Designing a nanobody against a HigA antidote protein

The target is a bacterial addiction module antidote protein of the HigA family.

Target sequence: MTAKRPSKSRVRMSHPGAILRDNFLKTHGLSVYRVAKEIGVPLPRLNDIILAKRGISAEMGVLLARYFGTSEDFFVNLQGDFDRRNAERALKVRLAAIRPVVCRRN

Starting nanobody, numbered sequentially along its chain: EVQLVESGGGLVQPGGSLRLSCAASDYVSRFYNIGWYRQAPGKGREFVAAIVGADIADYADSVKGRFTISRDNSKNTVYLQMNSLRAEDTAVYYCAARPRPGTPYKYWGQGTQVTVSS

Predicted starting complex, target first:
């Protein structure tokens, strides 16, 4: 088995807003104000994402992906991974009680 | 001015592995994005994987779980470990780099051929 992604699940567990702040804005000296202005979104909407008060929508994700030059689904997938992990944690007992469907083949 | 040189391509059977290297003539940590694109015969160039942000790997859906991108700053080199190779991975693989956010990929290597064939 080759080495895993460098994340060790660390990046996957962080809120997408923290990743945006720390890995994309801070490292390149970009303010929330400048990014909001350049991608054409209201400053409060982007700021709420940075502060972990709001998730990244599909619309916001595409705008951020174009601006930062990632794959088109990169930020949406960050949000989806975060939400999935939280759901799995919250539903641990319920999930253990669900038996996967079995399909017979002839 | 900036040179990117790919190596590590070759012929491999389906299910096999290859590791591509991209040697840069400047510090790889100076690029905002650095990664890999590929082009199959008669097709357009498509994104494969890149290091984006401060050290985050970004992958095309078609390669997630099979390919791993990494960077060794001491050797000014970016690697693409390709496992579980399939015929559809056959292409010329290009290293590409972008110096700043909001700019196009400006620096491109000459490419290395990867052929997956039984």

Everything said here about structures and binding comes from computed predictions rather than measurements.

The first step pairs A54G in the nanobody's CDR2 with P99E in CDR3. Ala54 rests against the target's Asn23 and Thr27 and shares a backbone hydrogen bond with Asn23, while Pro99 has no lasting contact. Predicted affinity is essentially unchanged, and neither mutation is kept. Gly54 only grazes the two target residues, but the backbone of the binder's Gly53 now bonds to Asn23, which may offset the loss.

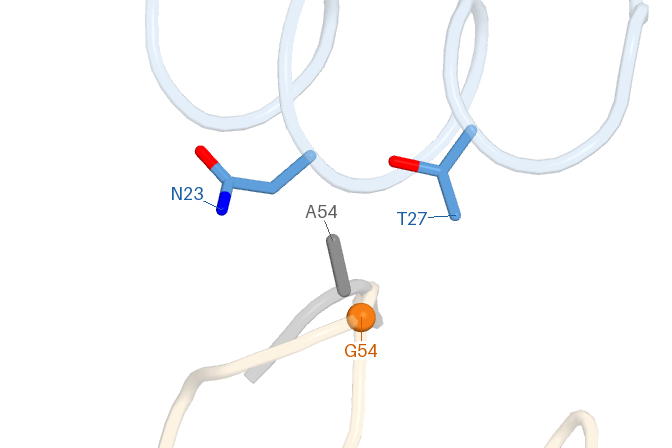
A54G beside target Asn23 and Thr27, with the old side chain in gray, the new one in orange and target residues in blue. Only one of the repeated predictions is pictured each time, with dashes for its possible hydrogen bonds; only those that persist from model to model count as bonds in the text.

Next, G53H replaces a CDR2 glycine that lightly brushes the target's Asn23 and Phe24. Predicted affinity falls, and the variant cannot be placed reliably on the target. A histidine ring may need more room than this spot offers.

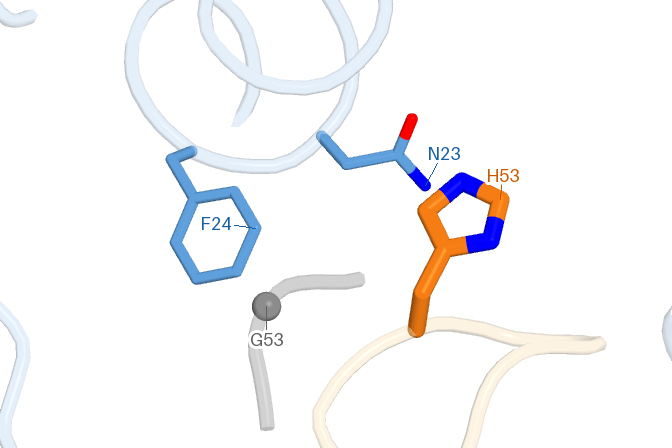
G53H laid onto the earlier design's pose, near target Asn23 and Phe24.

Step 3 combines N33Q, G53Y, I56S and D58Y. In CDR1, Asn33 hydrogen-bonds to the backbone of target Gly69. In CDR2, Gly53 skims the surface, Ile56 packs against Asn23, Phe24 and Phe74, and Asp58 lies against Phe74 while bonding to both the side chain and backbone of Ser71. The predicted effect is negative, with no trustworthy binding mode. Lost hydrogen bonds, reduced hydrophobic packing and crowding could all contribute.

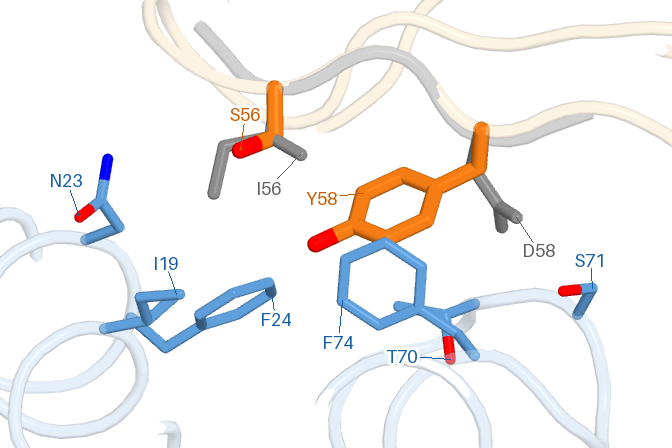
D58Y and I56S laid onto the earlier pose, with target Asn23, Phe24, Ser71 and Phe74.

Y32R alters a CDR1 tyrosine that leans on the target's His28 and Phe68. Predicted affinity holds about level, so the starting sequence remains the best design so far. Arg32 packs against Thr27 and His28 and bonds to the Thr27 backbone, while the binder's Pro101 also reaches His28. One set of contacts seems to have been traded for another of similar value.

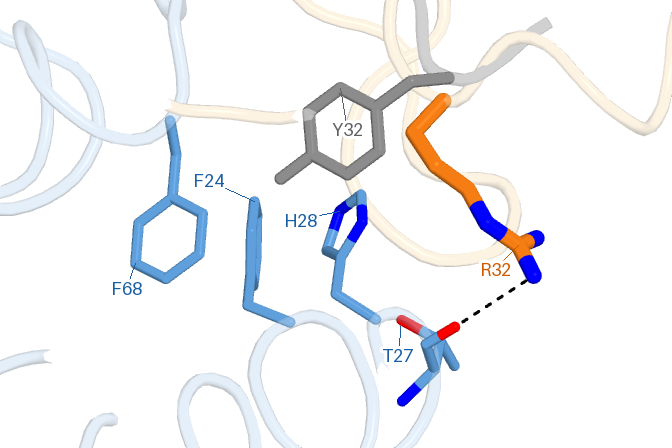
Y32R among target Phe24, Thr27, His28 and Phe68.

Step 5 makes D58Y and Y59R in CDR2, where Asp58 holds target Ser71 through hydrogen bonds and Tyr59 hardly touches it. Predicted affinity decreases, and the complex becomes uncertain. Losing the aspartate's bonds is the likelier cause, though the pair does not isolate it.

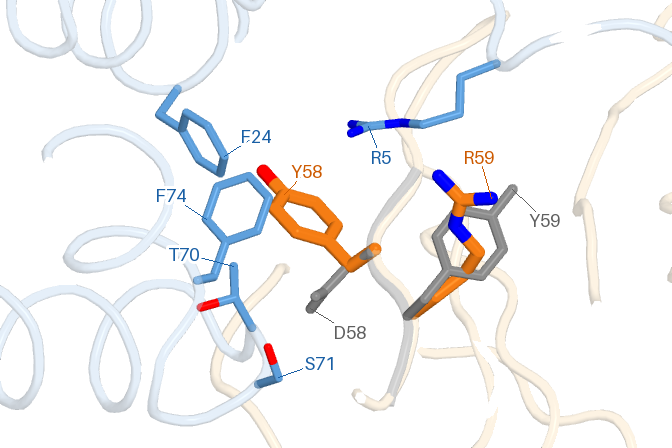
D58Y and Y59R laid onto the earlier pose, near target Thr70, Ser71 and Phe74.

A54K lengthens the residue that sits against the target's Asn23 and Thr27. Predicted affinity rises, making this the best design so far. Lys54 keeps the same packing partners and the backbone bond to Asn23, so its contacts do not explain the gain.

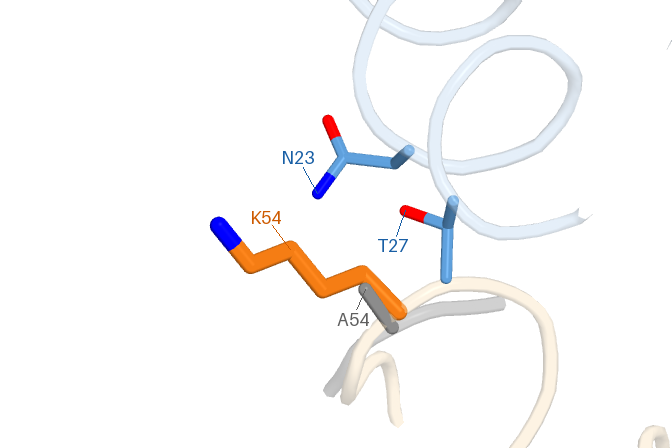
A54K beside target Asn23 and Thr27.

With Lys54 carried forward, step 7 introduces G53A, K54R, R98K and P101S. Gly53 and Lys54 face the target around Asn23. In CDR3, Arg98 bonds to the backbone of target Tyr67, and Pro101 packs against Leu30 and Tyr67. Predicted affinity falls sharply, and no dependable pose emerges. Even modest substitutions may disrupt closely fitted loops, but the responsible one cannot be identified.

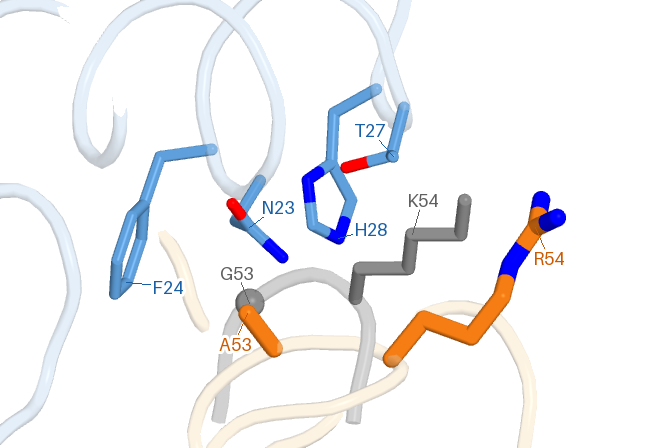
G53A and K54R with target Asn23, Phe24, Thr27 and His28.

D58L, on its own, replaces the aspartate that bonds to target Ser71 and touches Phe74. The predicted effect is strongly negative, leaving the binding mode unresolved. Leucine branches like aspartate but cannot accept hydrogen bonds, which suggests that this position needs polar chemistry as well as shape.

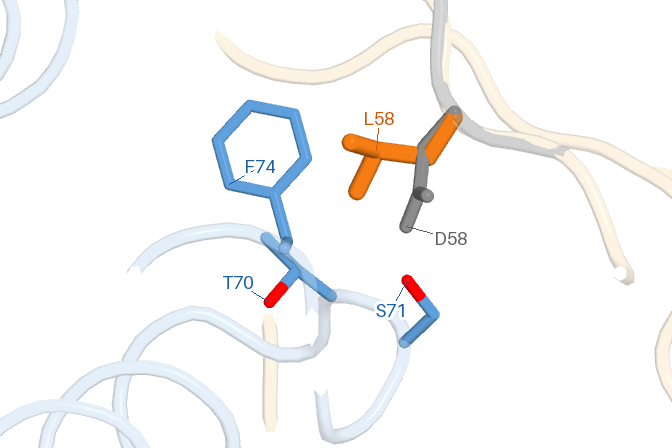
D58L laid onto the earlier pose, beside target Thr70, Ser71 and Phe74.

Step 9 brings together I56L and the CDR3 mutations P99E, G102L and Y105L. Ile56 packs against the target's Asn23, Phe24 and Phe74, and Gly102 shares a backbone bond with Tyr67. Pro99 has no persistent partner, and Tyr105 just grazes Gly69. Predicted affinity increases, and all four mutations enter the best design so far. Leu56 keeps the same partners, Leu102 packs against Tyr67 in place of the backbone bond, and Glu99 and Leu105 make no lasting contact. Better hydrophobic packing at 56 or 102 is plausible, although no single mutation can be credited.

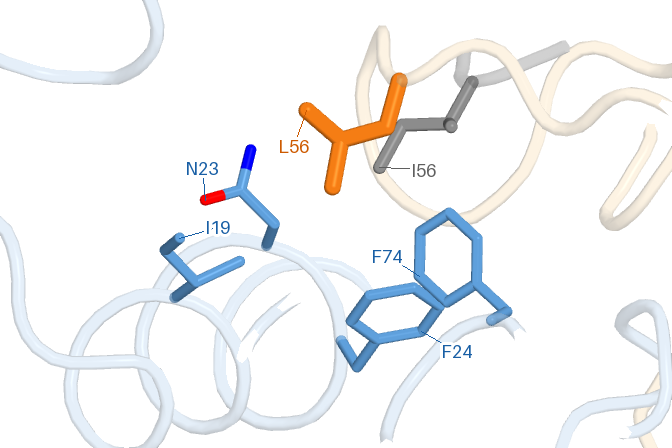
I56L with target Ile19, Asn23, Phe24 and Phe74.

L56V then shortens the side chain lying against the target's Asn23, Phe24 and Phe74. A large fall in predicted affinity follows, and the pose is no longer reliable. Valine is still hydrophobic, but it probably cannot reach as far into this aromatic patch as isoleucine or leucine.

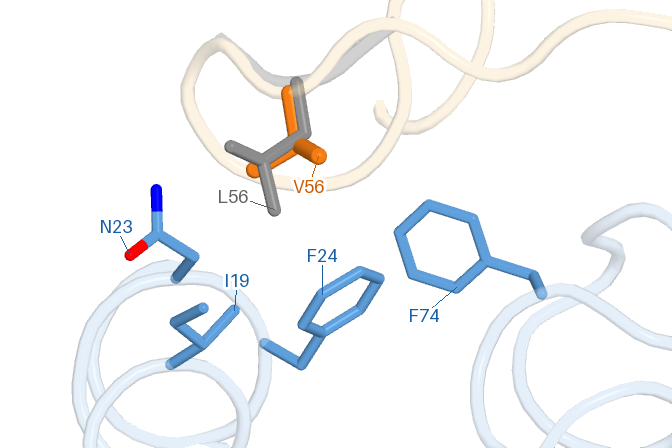
L56V with target Ile19, Asn23, Phe24 and Phe74.

Step 11 makes N33M, G53T, L56Y and D58H. Asn33 and Asp58 bond to the target's Gly69 and Ser71, respectively, while Gly53 sits near Phe24 and Leu56 packs against it. Predicted affinity decreases steeply, without a credible placement on the target. Altering both polar anchors while adding bulk between them offers several possible causes.

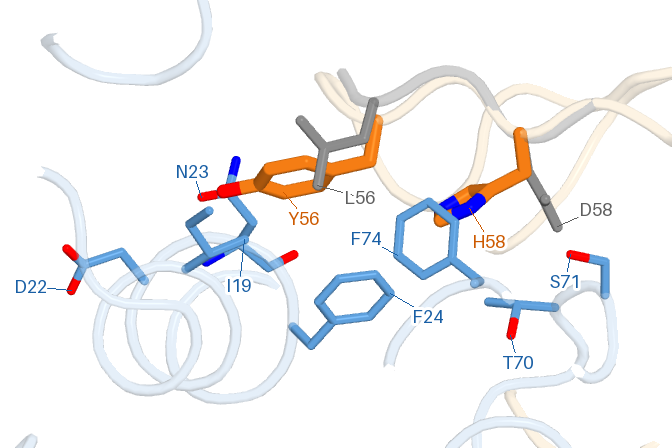
L56Y and D58H laid onto the earlier pose, with target Asn23, Phe24, Ser71 and Phe74.

Y32V, G53L, K54Q and P101I come next. Tyr32 packs against the target's His28 and Phe68 and now bonds to the Phe68 backbone. Gly53 and Lys54 lie by Asn23, and Pro101 only brushes Tyr67. The predicted effect is large and negative, and the complex is poorly defined. Crowding at 53 is a suspect, given the earlier histidine result, but the other three mutations may matter too.

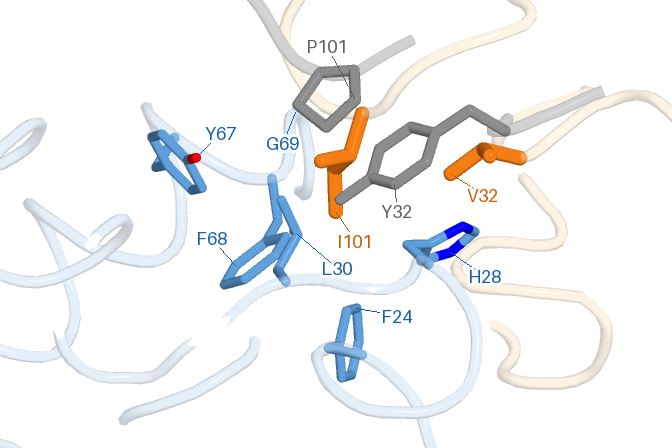
P101I and Y32V laid onto the earlier pose, near target His28, Leu30, Tyr67 and Phe68.

Step 13 pairs Y32S with L56M, changing the tyrosine on the target's His28 and Phe68 and the leucine on Asn23, Phe24 and Phe74. Predicted affinity rises substantially, and this becomes the best design so far. Met56 retains those three partners and also reaches Ile19, while Ser32 touches only His28. In CDR3, Pro101 now packs against Tyr67 and Phe68, and Leu102 gains a backbone bond with Tyr67. The longer, flexible methionine may fill the hydrophobic patch better, and the small serine may let CDR3 settle closer. Their separate contributions are unknown.

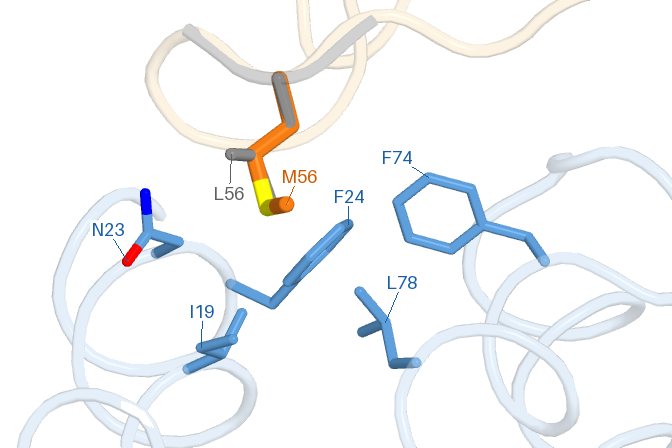
L56M among target Ile19, Asn23, Phe24, Phe74 and Leu78.

On this background, G53L alone replaces the glycine that skims the target's Asn23, Phe24, Thr27 and His28. Predicted affinity falls a long way, and no convincing pose is found. The glycine's sparse contacts apparently do not mean there is space to fill.

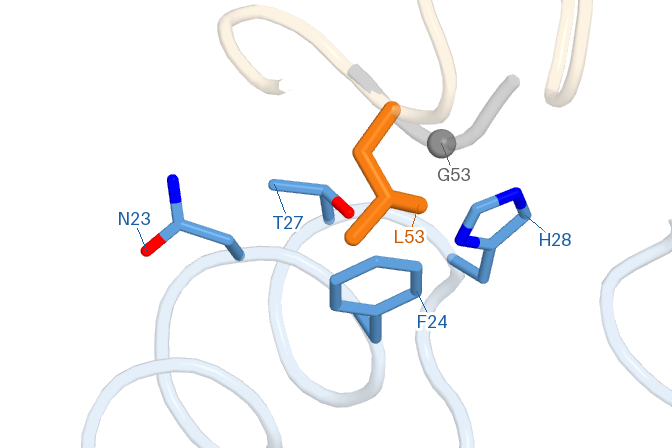
G53L with target Asn23, Phe24, Thr27 and His28.

G53S puts a much smaller side chain at the same lightly touching position. Here too, predicted affinity decreases greatly. Ser53 packs against the target's Asn23 and Phe24, but the binder's Lys54 loses its backbone bond to Asn23. Even a small side chain may push the loop away, or the turn may need a backbone shape that only glycine adopts easily.

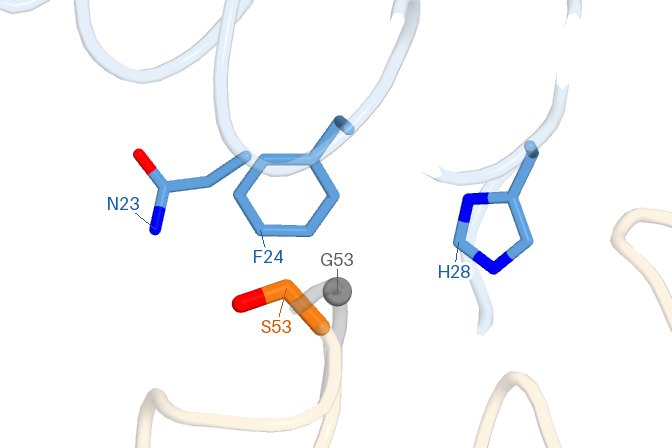
G53S beside target Asn23, Phe24 and His28.

Step 16 combines M56Q, D58S, P101W and L102T. Met56 covers the target's Ile19, Phe24 and Phe74, and Asp58 bonds to Ser71. Pro101 packs against His28, Tyr67 and Phe68, and Leu102 against Glu38 and Tyr67. The predicted effect is heavily negative, with the binding mode left in doubt. A polar glutamine on a hydrophobic patch, a shorter partner for Ser71 and a reshaped CDR3 are all possible reasons.

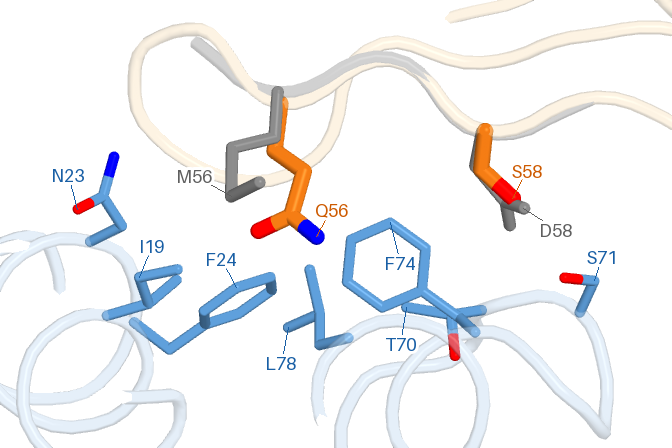
M56Q and D58S laid onto the earlier pose, with target Ile19, Phe24, Ser71 and Phe74.

Step 17 makes K54Q, D58W, R98L and L102D. Lys54, Asp58 and Leu102 hydrogen-bond to the target's Asn23, Ser71 and Tyr67, respectively, while Arg98 now only grazes Phe68 and Gly69. Predicted affinity falls markedly, and the variant has no reliable pose. Tryptophan cannot reproduce the aspartate's bonds, and Asp102 could be repelled by target Glu38, but neither explanation is tested separately.

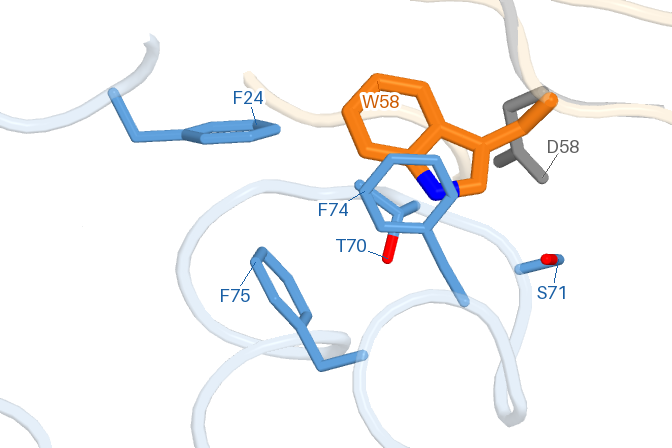
D58W laid onto the earlier pose, near target Phe24, Thr70, Ser71 and Phe74.

The best design overall comes from step 13 and differs from the start by Y32S, A54K, I56M, P99E, G102L and Y105L. Its predicted affinity is far higher, and its interface is modelled with confidence.

Final sequence: EVQLVESGGGLVQPGGSLRLSCAASDYVSRFSNIGWYRQAPGKGREFVAAIVGKDMADYADSVKGRFTISRDNSKNTVYLQMNSLRAEDTAVYYCAARERPLTPLKYWGQGTQVTVSS

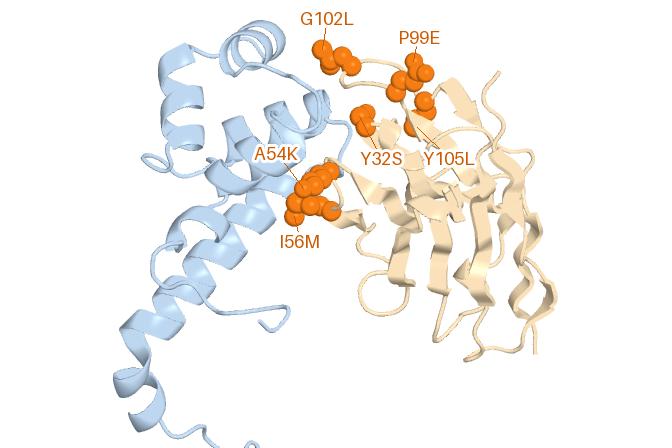
The whole final complex, with the target in pale blue, the binder in pale orange and side chains that differ from the start as orange spheres.

The predictions favor a binder whose CDR2 covers the target's hydrophobic patch around Phe24 and Phe74. Val52 packs there, and position 56 suits a nonpolar side chain with enough reach, with methionine extending to target Ile19 in the best design. Beside this patch, the predictions favor keeping the hydrogen bonds from binder Asp58 to target Ser71 and from Asn33 to the backbone of Phe68 and Gly69, although Asn33 is never changed alone. Lysine is preferred to alanine at 54, where the backbone bonds to target Asn23, as does the binder's Asp55.

On the other side of the interface, the favored arrangement is a small Ser32 against target His28, with Pro101 and Leu102 packing around Tyr67. The support for these residues comes from combined mutations, so it is less direct.

The clearest things to avoid are a side chain at 53, a residue as short as valine at 56, and the loss of aspartate at 58. Every variant that replaces Gly53 or Asp58 has lower predicted affinity, whether the replacement is large or small.